# Nanobody mutations against a HicB family antitoxin

An arginine stands out on a strand of the target, a type II toxin-antitoxin system HicB family antitoxin from Mesorhizobium, offering a binder both a positive charge and a long side chain to lie against. All structures and outcomes here are computed predictions, untested by experiment.

Target sequence: MAAERGSLICHGFRTAIDEEGMRATRYVPLINGHTGSWRVWFPDVPSFVAVGPTAADALRDAFGAVADRLDYCEAEDLPAPDPRTIDELLDDPEVKVHLSVGAKLVEM

Starting nanobody: QVQLQESGGGLVQAGGSLRLSCAASGSSGRINYMGWYRQAPGKQRELVAHSDDDGGTNYADSVKGRFTISRDNAKNTVYLQMNSLKPEDTAVYYCNAEIAETPTISLRYWGQGTQVTVSS

Structure prediction before any mutation:
Amino acid sequence: MAAERGSLICHGFRTAIDEEGMRATRYVPLINGHTGSWRVWFPDVPSFVAVGPTAADALRDAFGAVADRLDYCEAEDLPAPDPRTIDELLDDPEVKVHLSVGAKLVEM
Amino acid sequence: QVQLQESGGGLVQAGGSLRLSCAASGSSGRINYMGWYRQAPGKQRELVAHSDDDGGTNYADSVKGRFTISRDNAKNTVYLQMNSLKPEDTAVYYCNAEIAETPTISLRYWGQGTQVTVSS
């Protein structure tokens, strides 16, 4: 499958009642830094990684990229991914792997 | 289109060694991150090892000292040398790469996997 478009960005999203209100719920990012190079990505939007020289730069760029992808999903009438809570993410085995190697979930 | 192709898997007896390769093709973007994951039947996929573009490496505790990741950036290829293999290492091994689309955004790609089976 072409991994970037509908299957990774928008695939599998299930709309709850009050979809517009649910879209205000923030995605929880994972962050990891190495030698002045910070990486931020979202377990629930796994198609990209933002990279920057500081954590703040990478976070800003990551949330901007999510916003762009949500705009794409809306324009294409595709569902967006449901964000999970930190508690739900801590139960995800793939997230646990990243935490075990130094990544952190960031509550914004 | 970017494609990742794993190779080097197979059947090996416990205590043996294998070398996996993952070659990336179809992209002119820089490969900022390459790594290996594995998934055993009935289990979740787990990180095995990764290498970033400035030489940093990380390994899962279960493979430290036995596995070594390396990169050949000229060939867009990452390798996983697996020594002292155990039956617990039996899994499909997947290559993962993050390839720059812009200076600040990289896209994540996965290979189709290569089977490693370690018999007792």

Numbering runs sequentially along each chain and follows no antibody scheme. The arginine, target R39, initially meets binder Y33 and E98. In CDR3, binder T104, S106 and R108 form backbone hydrogen bonds with target V51, V49 and S47, as neighbouring strands do. Each candidate is built on the running best and compared with it.

## T104S and S106Y

T104S with S106Y ranks higher and becomes the running best. Both CDR3 positions keep their backbone pairing, while the serine adds a hydrogen bond to target D61 and the tyrosine ring rests on target V51. Either addition could account for the gain.

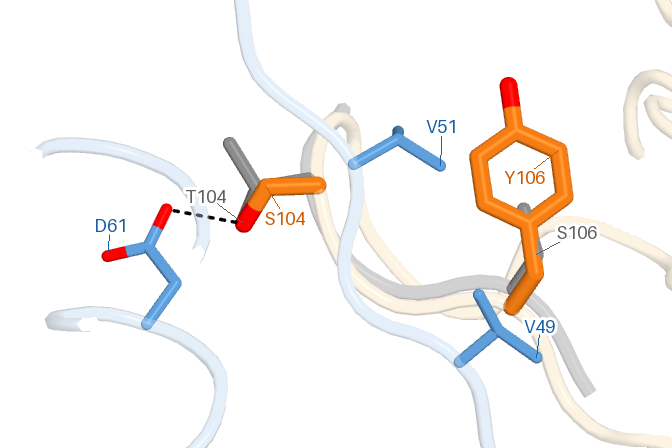
T104S and S106Y beside target V49, V51 and D61, with old side chains in gray, new ones in orange and target residues in blue. The close-ups each come from a single predicted structure, whose polar contacts are dashed; the text follows the consensus of the predictions, so the two can differ.

## N58D, Y106Q and R108Y

Combining N58D, Y106Q and R108Y is expected to reduce affinity greatly. Binder N58, in CDR2, only grazes target V101, but Y106 covers target V51, and R108 lies along target S47 to V49 and pairs with target E94. The candidate cannot be placed reliably, so the loss of those CDR3 side chains is only a possible cause.

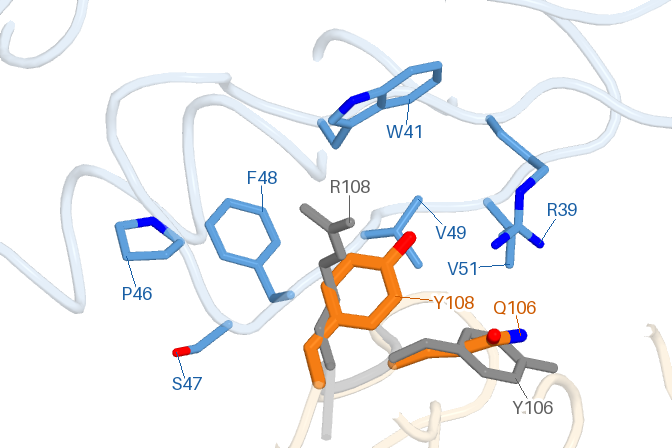
R108Y and Y106Q near target S47, F48, V49 and V51.

## Y33W and R108W

The candidate carrying Y33W and R108W ranks lower. In CDR1, W33 has no lasting contact where tyrosine leaned on target R39. Binder W108 keeps its backbone bond and reaches target W41 and V49, but cannot form the salt bridge to target E94. The added bulk seems a poor exchange for these losses.

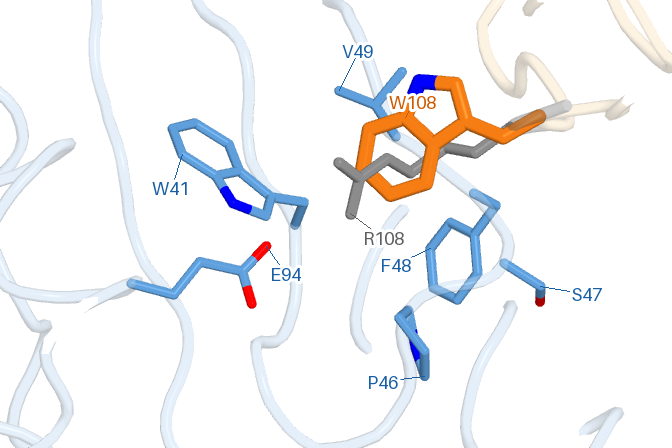
R108W among target W41, S47, V49 and E94.

## E98R and R108H

Together, E98R and R108H are expected to reduce affinity. Binder R98 still touches target V49, but replaces a salt bridge to target R39 with a like charge, which may repel it. Binder H108 gives up target E94 and bonds to the backbone of target P46. The nanobody also shifts, taking its framework Q44 off target P93.

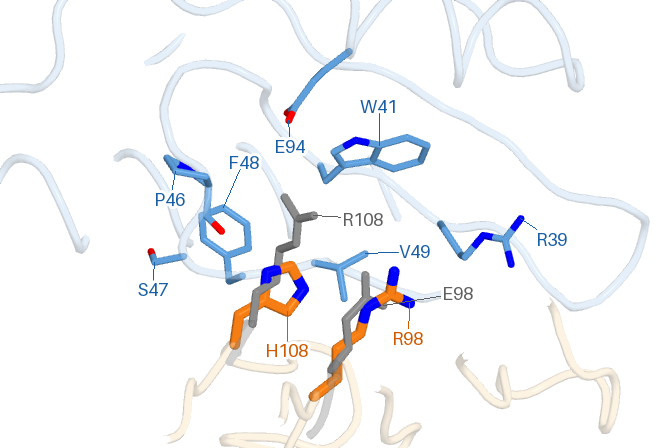
R108H and E98R with target R39, P46, V49 and E94.

## D54E and I105L

D54E with I105L leaves the ranking about level, and neither is kept. Either acid at binder position 54 only brushes the target. Binder I105 fits against target F48, A50, D61 and A65, of which leucine retains F48. Binder Q44 leaves target P93 and binder S104 loses its bond to target D61, perhaps offset by binder Y37 engaging target E94.

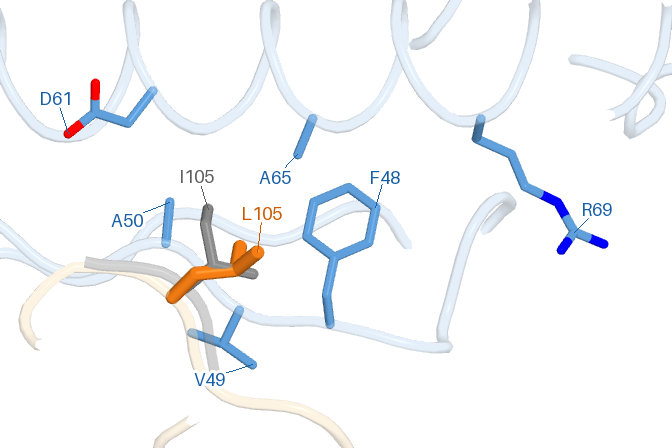
I105L facing target F48, A50, D61 and A65.

## I105T and L107V

A lower rank follows from I105T and L107V. The smaller, more polar threonine touches only target A50, probably leaving a largely hydrophobic patch poorly covered. Binder position 107 makes little contact as either leucine or valine.

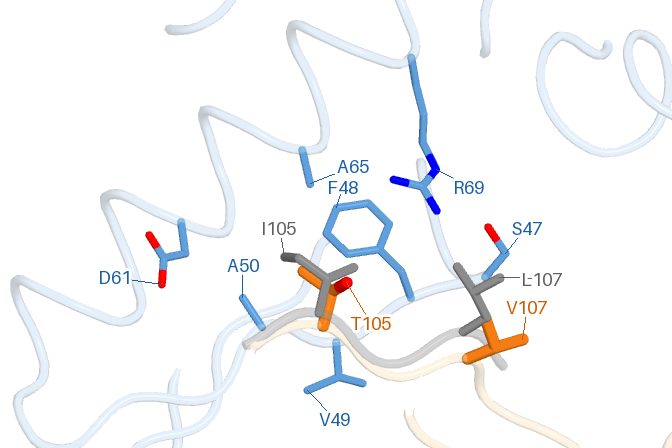
I105T and L107V beside target S47, F48, A50 and A65.

## E98I, E101W and S104F

With E98I, E101W and S104F, the candidate ranks far lower. These CDR3 mutations remove the groups that form salt bridges with target R39 and R69 and a hydrogen bond with target D61. No dependable binding arrangement emerges, so their separate effects are unknown.

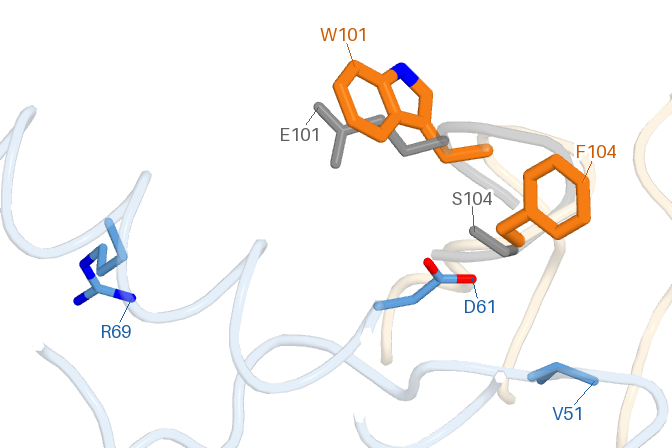
S104F and E101W near target V51, D61 and R69.

## H50L and E98A

H50L and E98A are expected to enhance affinity, and both carry forward. Alanine gives up the salt bridge to target R39 and scarcely reaches target V49, while binder position 50 stays peripheral, so local contacts do not explain the gain. It may come from a shift that brings binder framework residues Y37 and L47 against target E94, although binder Q44 leaves target P93.

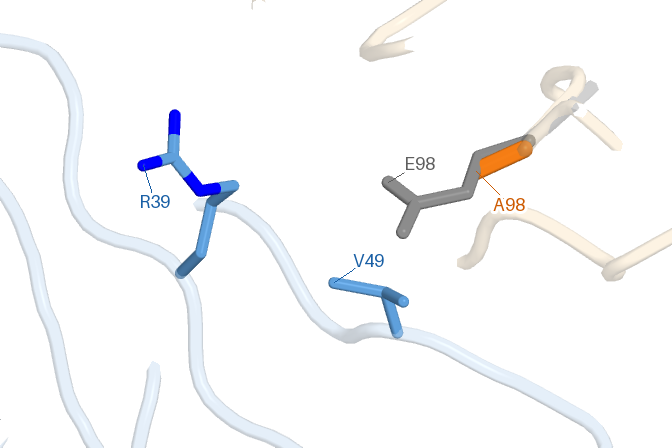
E98A next to target R39 and V49.

## N58E and R108H

Adding N58E and R108H gives a higher-ranking candidate, the new running best. Binder E58 stays against target V101 and, being longer, reaches target H98 with a hydrogen bond. Binder H108 holds the backbone bond to target S47 and lies against target F48, but loses arginine's links to target P46 and E94. Binder D52 also settles against target R39. R108H ranks lower alongside E98R, so its context appears to matter.

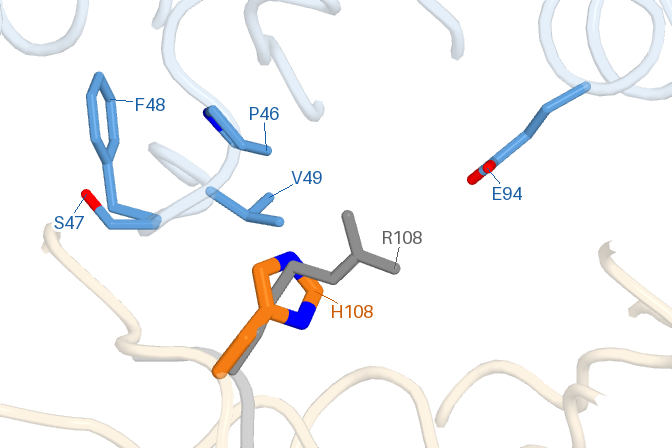
R108H with target P46, S47, F48 and E94.

## N32Y, L50H and D52F

The combination of N32Y, L50H and D52F ranks higher and is kept. Rings at binder positions 32 and 52 lie against target R39 in place of a hydrogen bond and a salt bridge, and Y32 also touches target V51. Aromatic faces suit arginine's flat, charged end, which may explain the gain.

Binder E58 now supplies the salt bridge to target R39 and bonds to target N32, while binder H108 reaches the backbone of target P46. The restored binder H50 has no stable contact, and binder Y37 and L47 leave target E94.

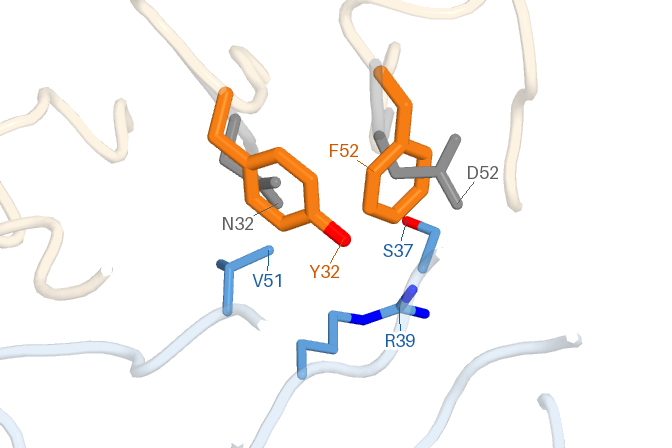
N32Y and D52F around target S37, R39 and V51.

## E58D and S104T

E58D paired with S104T is expected to reduce affinity. The shorter aspartate keeps the salt bridge to target R39 but no longer bonds to target N32. Threonine preserves serine's hydrogen bonds, yet sits less closely against target D61. Either small change may contribute.

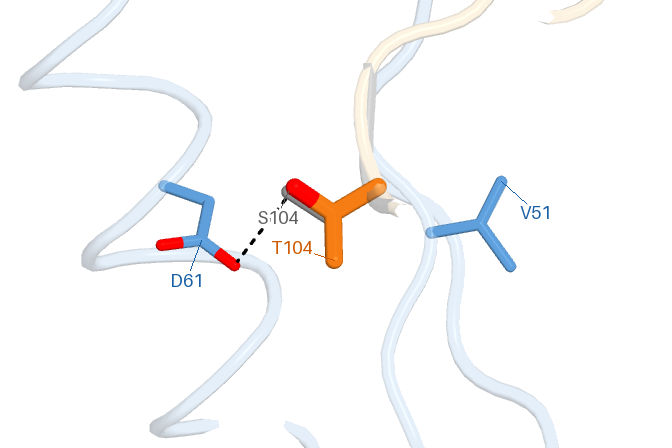
S104T beside target V51 and D61.

## Y33G and Y106V

Y33G with Y106V ranks far lower, with no trustworthy placement on the target. Binder Y33 only skims target V49, though glycine could loosen CDR1. Valine at binder position 106 removes the ring that covers target V51, another plausible cost.

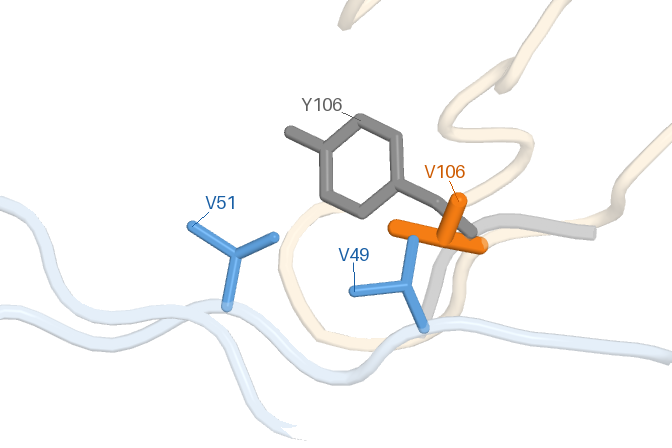
Y106V laid onto the earlier design's pose, beside target V49 and V51.

## E58Q and S104Y

A large drop in affinity is expected from E58Q and S104Y. Glutamine lacks the charge that pairs with target R39, and tyrosine may be too bulky for serine's place against target D61. The modelled complex is too uncertain to confirm either idea.

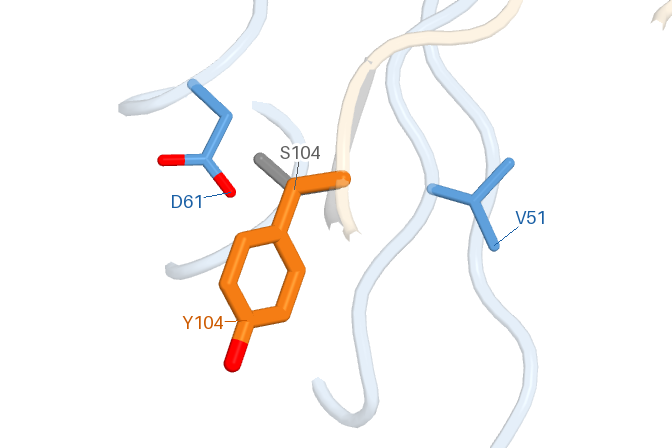
S104Y with target V51 and D61.

## E58Y and S104K

The candidate with E58Y and S104K ranks far below the running best and has no reliable pose. Lysine could in principle pair with target D61, but may be too long for a position so close to the target strand. Tyrosine meanwhile removes the acid facing target R39.

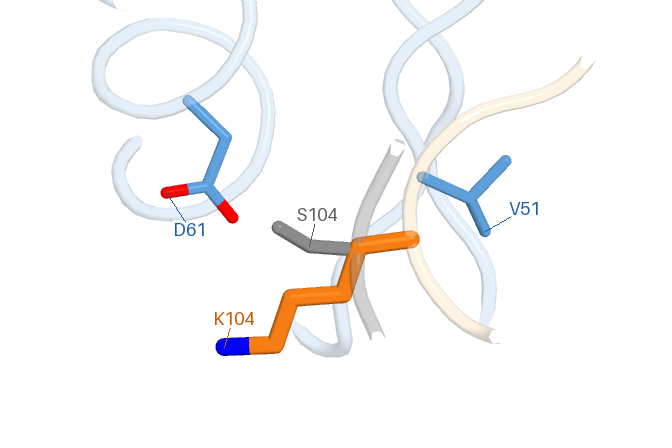
S104K near target V51 and D61.

## Y59S and I105L

Y59S plus I105L ranks lower. Binder position 59 remains at the fringe of target V101, while leucine keeps target F48, A50 and A65 but loses target D61. Since I105L is about neutral alongside D54E, the contacts do not clearly explain the decline.

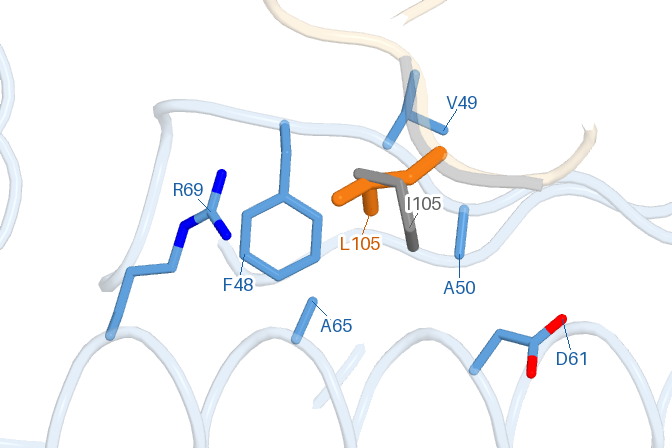
I105L against target F48, A50, D61 and A65.

## Y32K and S104A

Y32K and S104A are expected to reduce affinity. Lysine bonds to target S37 and still touches target V51, but leaves target R39, whose charge it shares. Alanine keeps the backbone pairing but has no hydroxyl for target D61. Binder Y33 gains contact with target R39 and V49, apparently without making up the difference.

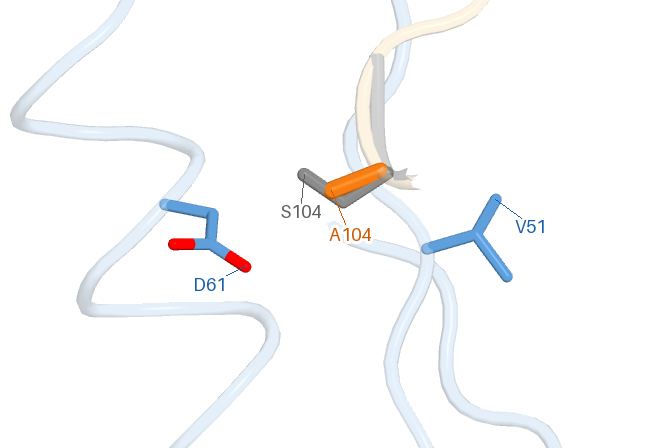
S104A facing target V51 and D61.

## Y32H and S104P

Introducing Y32H and S104P sends the ranking far lower and leaves the binding arrangement unresolved. Proline lacks both a backbone NH and a hydroxyl, so it may disturb pairing with target V51 as well as the bond to target D61. Histidine offers target R39 a smaller ring.

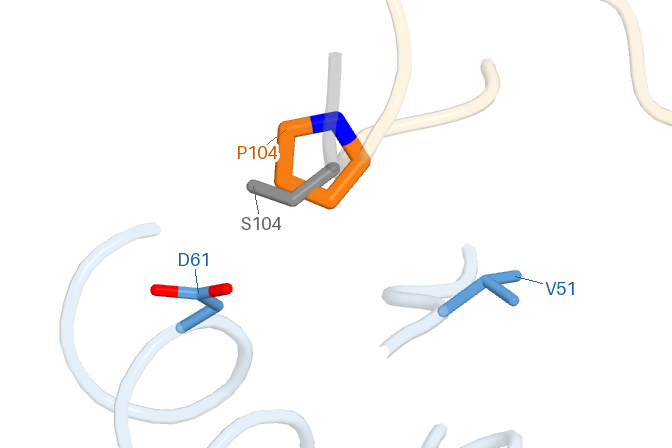
S104P next to target V51 and D61.

## Y32N, Y106S and H108R

Y32N, Y106S and H108R, all returns to starting residues, rank far lower together. Backbone pairing survives, but neither binder N32 nor S106 sits firmly on target V51, and the asparagine only grazes target R39. Binder E58 trades its salt bridge with target R39 for a bond to target H98. Binder R108 and Y37 regain target E94, which seems insufficient to replace the rings.

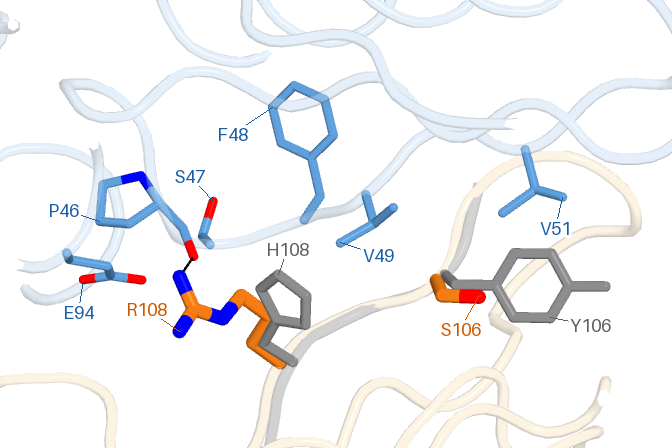
H108R and Y106S along target S47, V49, V51 and E94.

## The resulting nanobody

The best design overall is the candidate made with N32Y, L50H and D52F. It ranks far higher than the start, has a confidently predicted interface, and carries the net mutations N32Y, D52F, N58E, E98A, T104S, S106Y and R108H.

Final sequence: QVQLQESGGGLVQAGGSLRLSCAASGSSGRIYYMGWYRQAPGKQRELVAHSFDDGGTEYADSVKGRFTISRDNAKNTVYLQMNSLKPEDTAVYYCNAAIAETPSIYLHYWGQGTQVTVSS

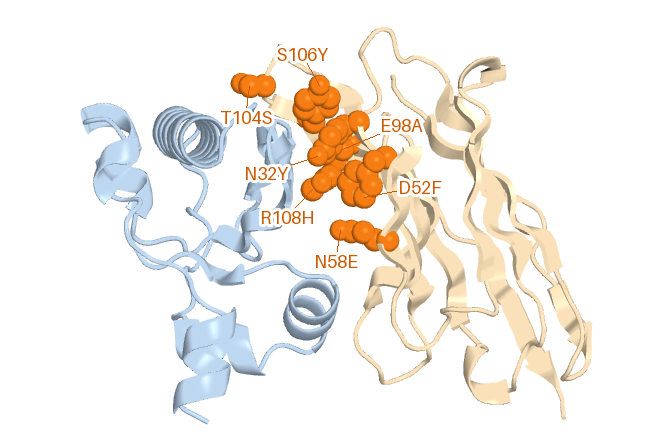
The whole final complex, with the target in pale blue, the binder in pale orange and side chains that differ from the start as orange spheres.

## What this target wants from a binder

The predictions favor a CDR3 whose positions 104, 106 and 108 pair through the backbone with target V51, V49 and S47. The preferred side chains are a small hydroxyl-bearing serine at 104 for target D61, isoleucine at 105 for the patch around target F48, and tyrosine at 106 over target V51. Histidine or arginine can serve at 108.

Around target R39, the predictions favor aromatic rings at binder positions 32 and 52, with glutamate at 58; alanine suffices at 98. Binder framework residues Y37, Q44 and L47 extend the interface onto helical target residues H98, P93 and V97.

Because the mutations always come in groups, these preferences are inferences. The predictions argue against bulky residues or proline at binder position 104, threonine at 105, removing the ring at 106 or the charge at 58, and placing positive charges near target R39.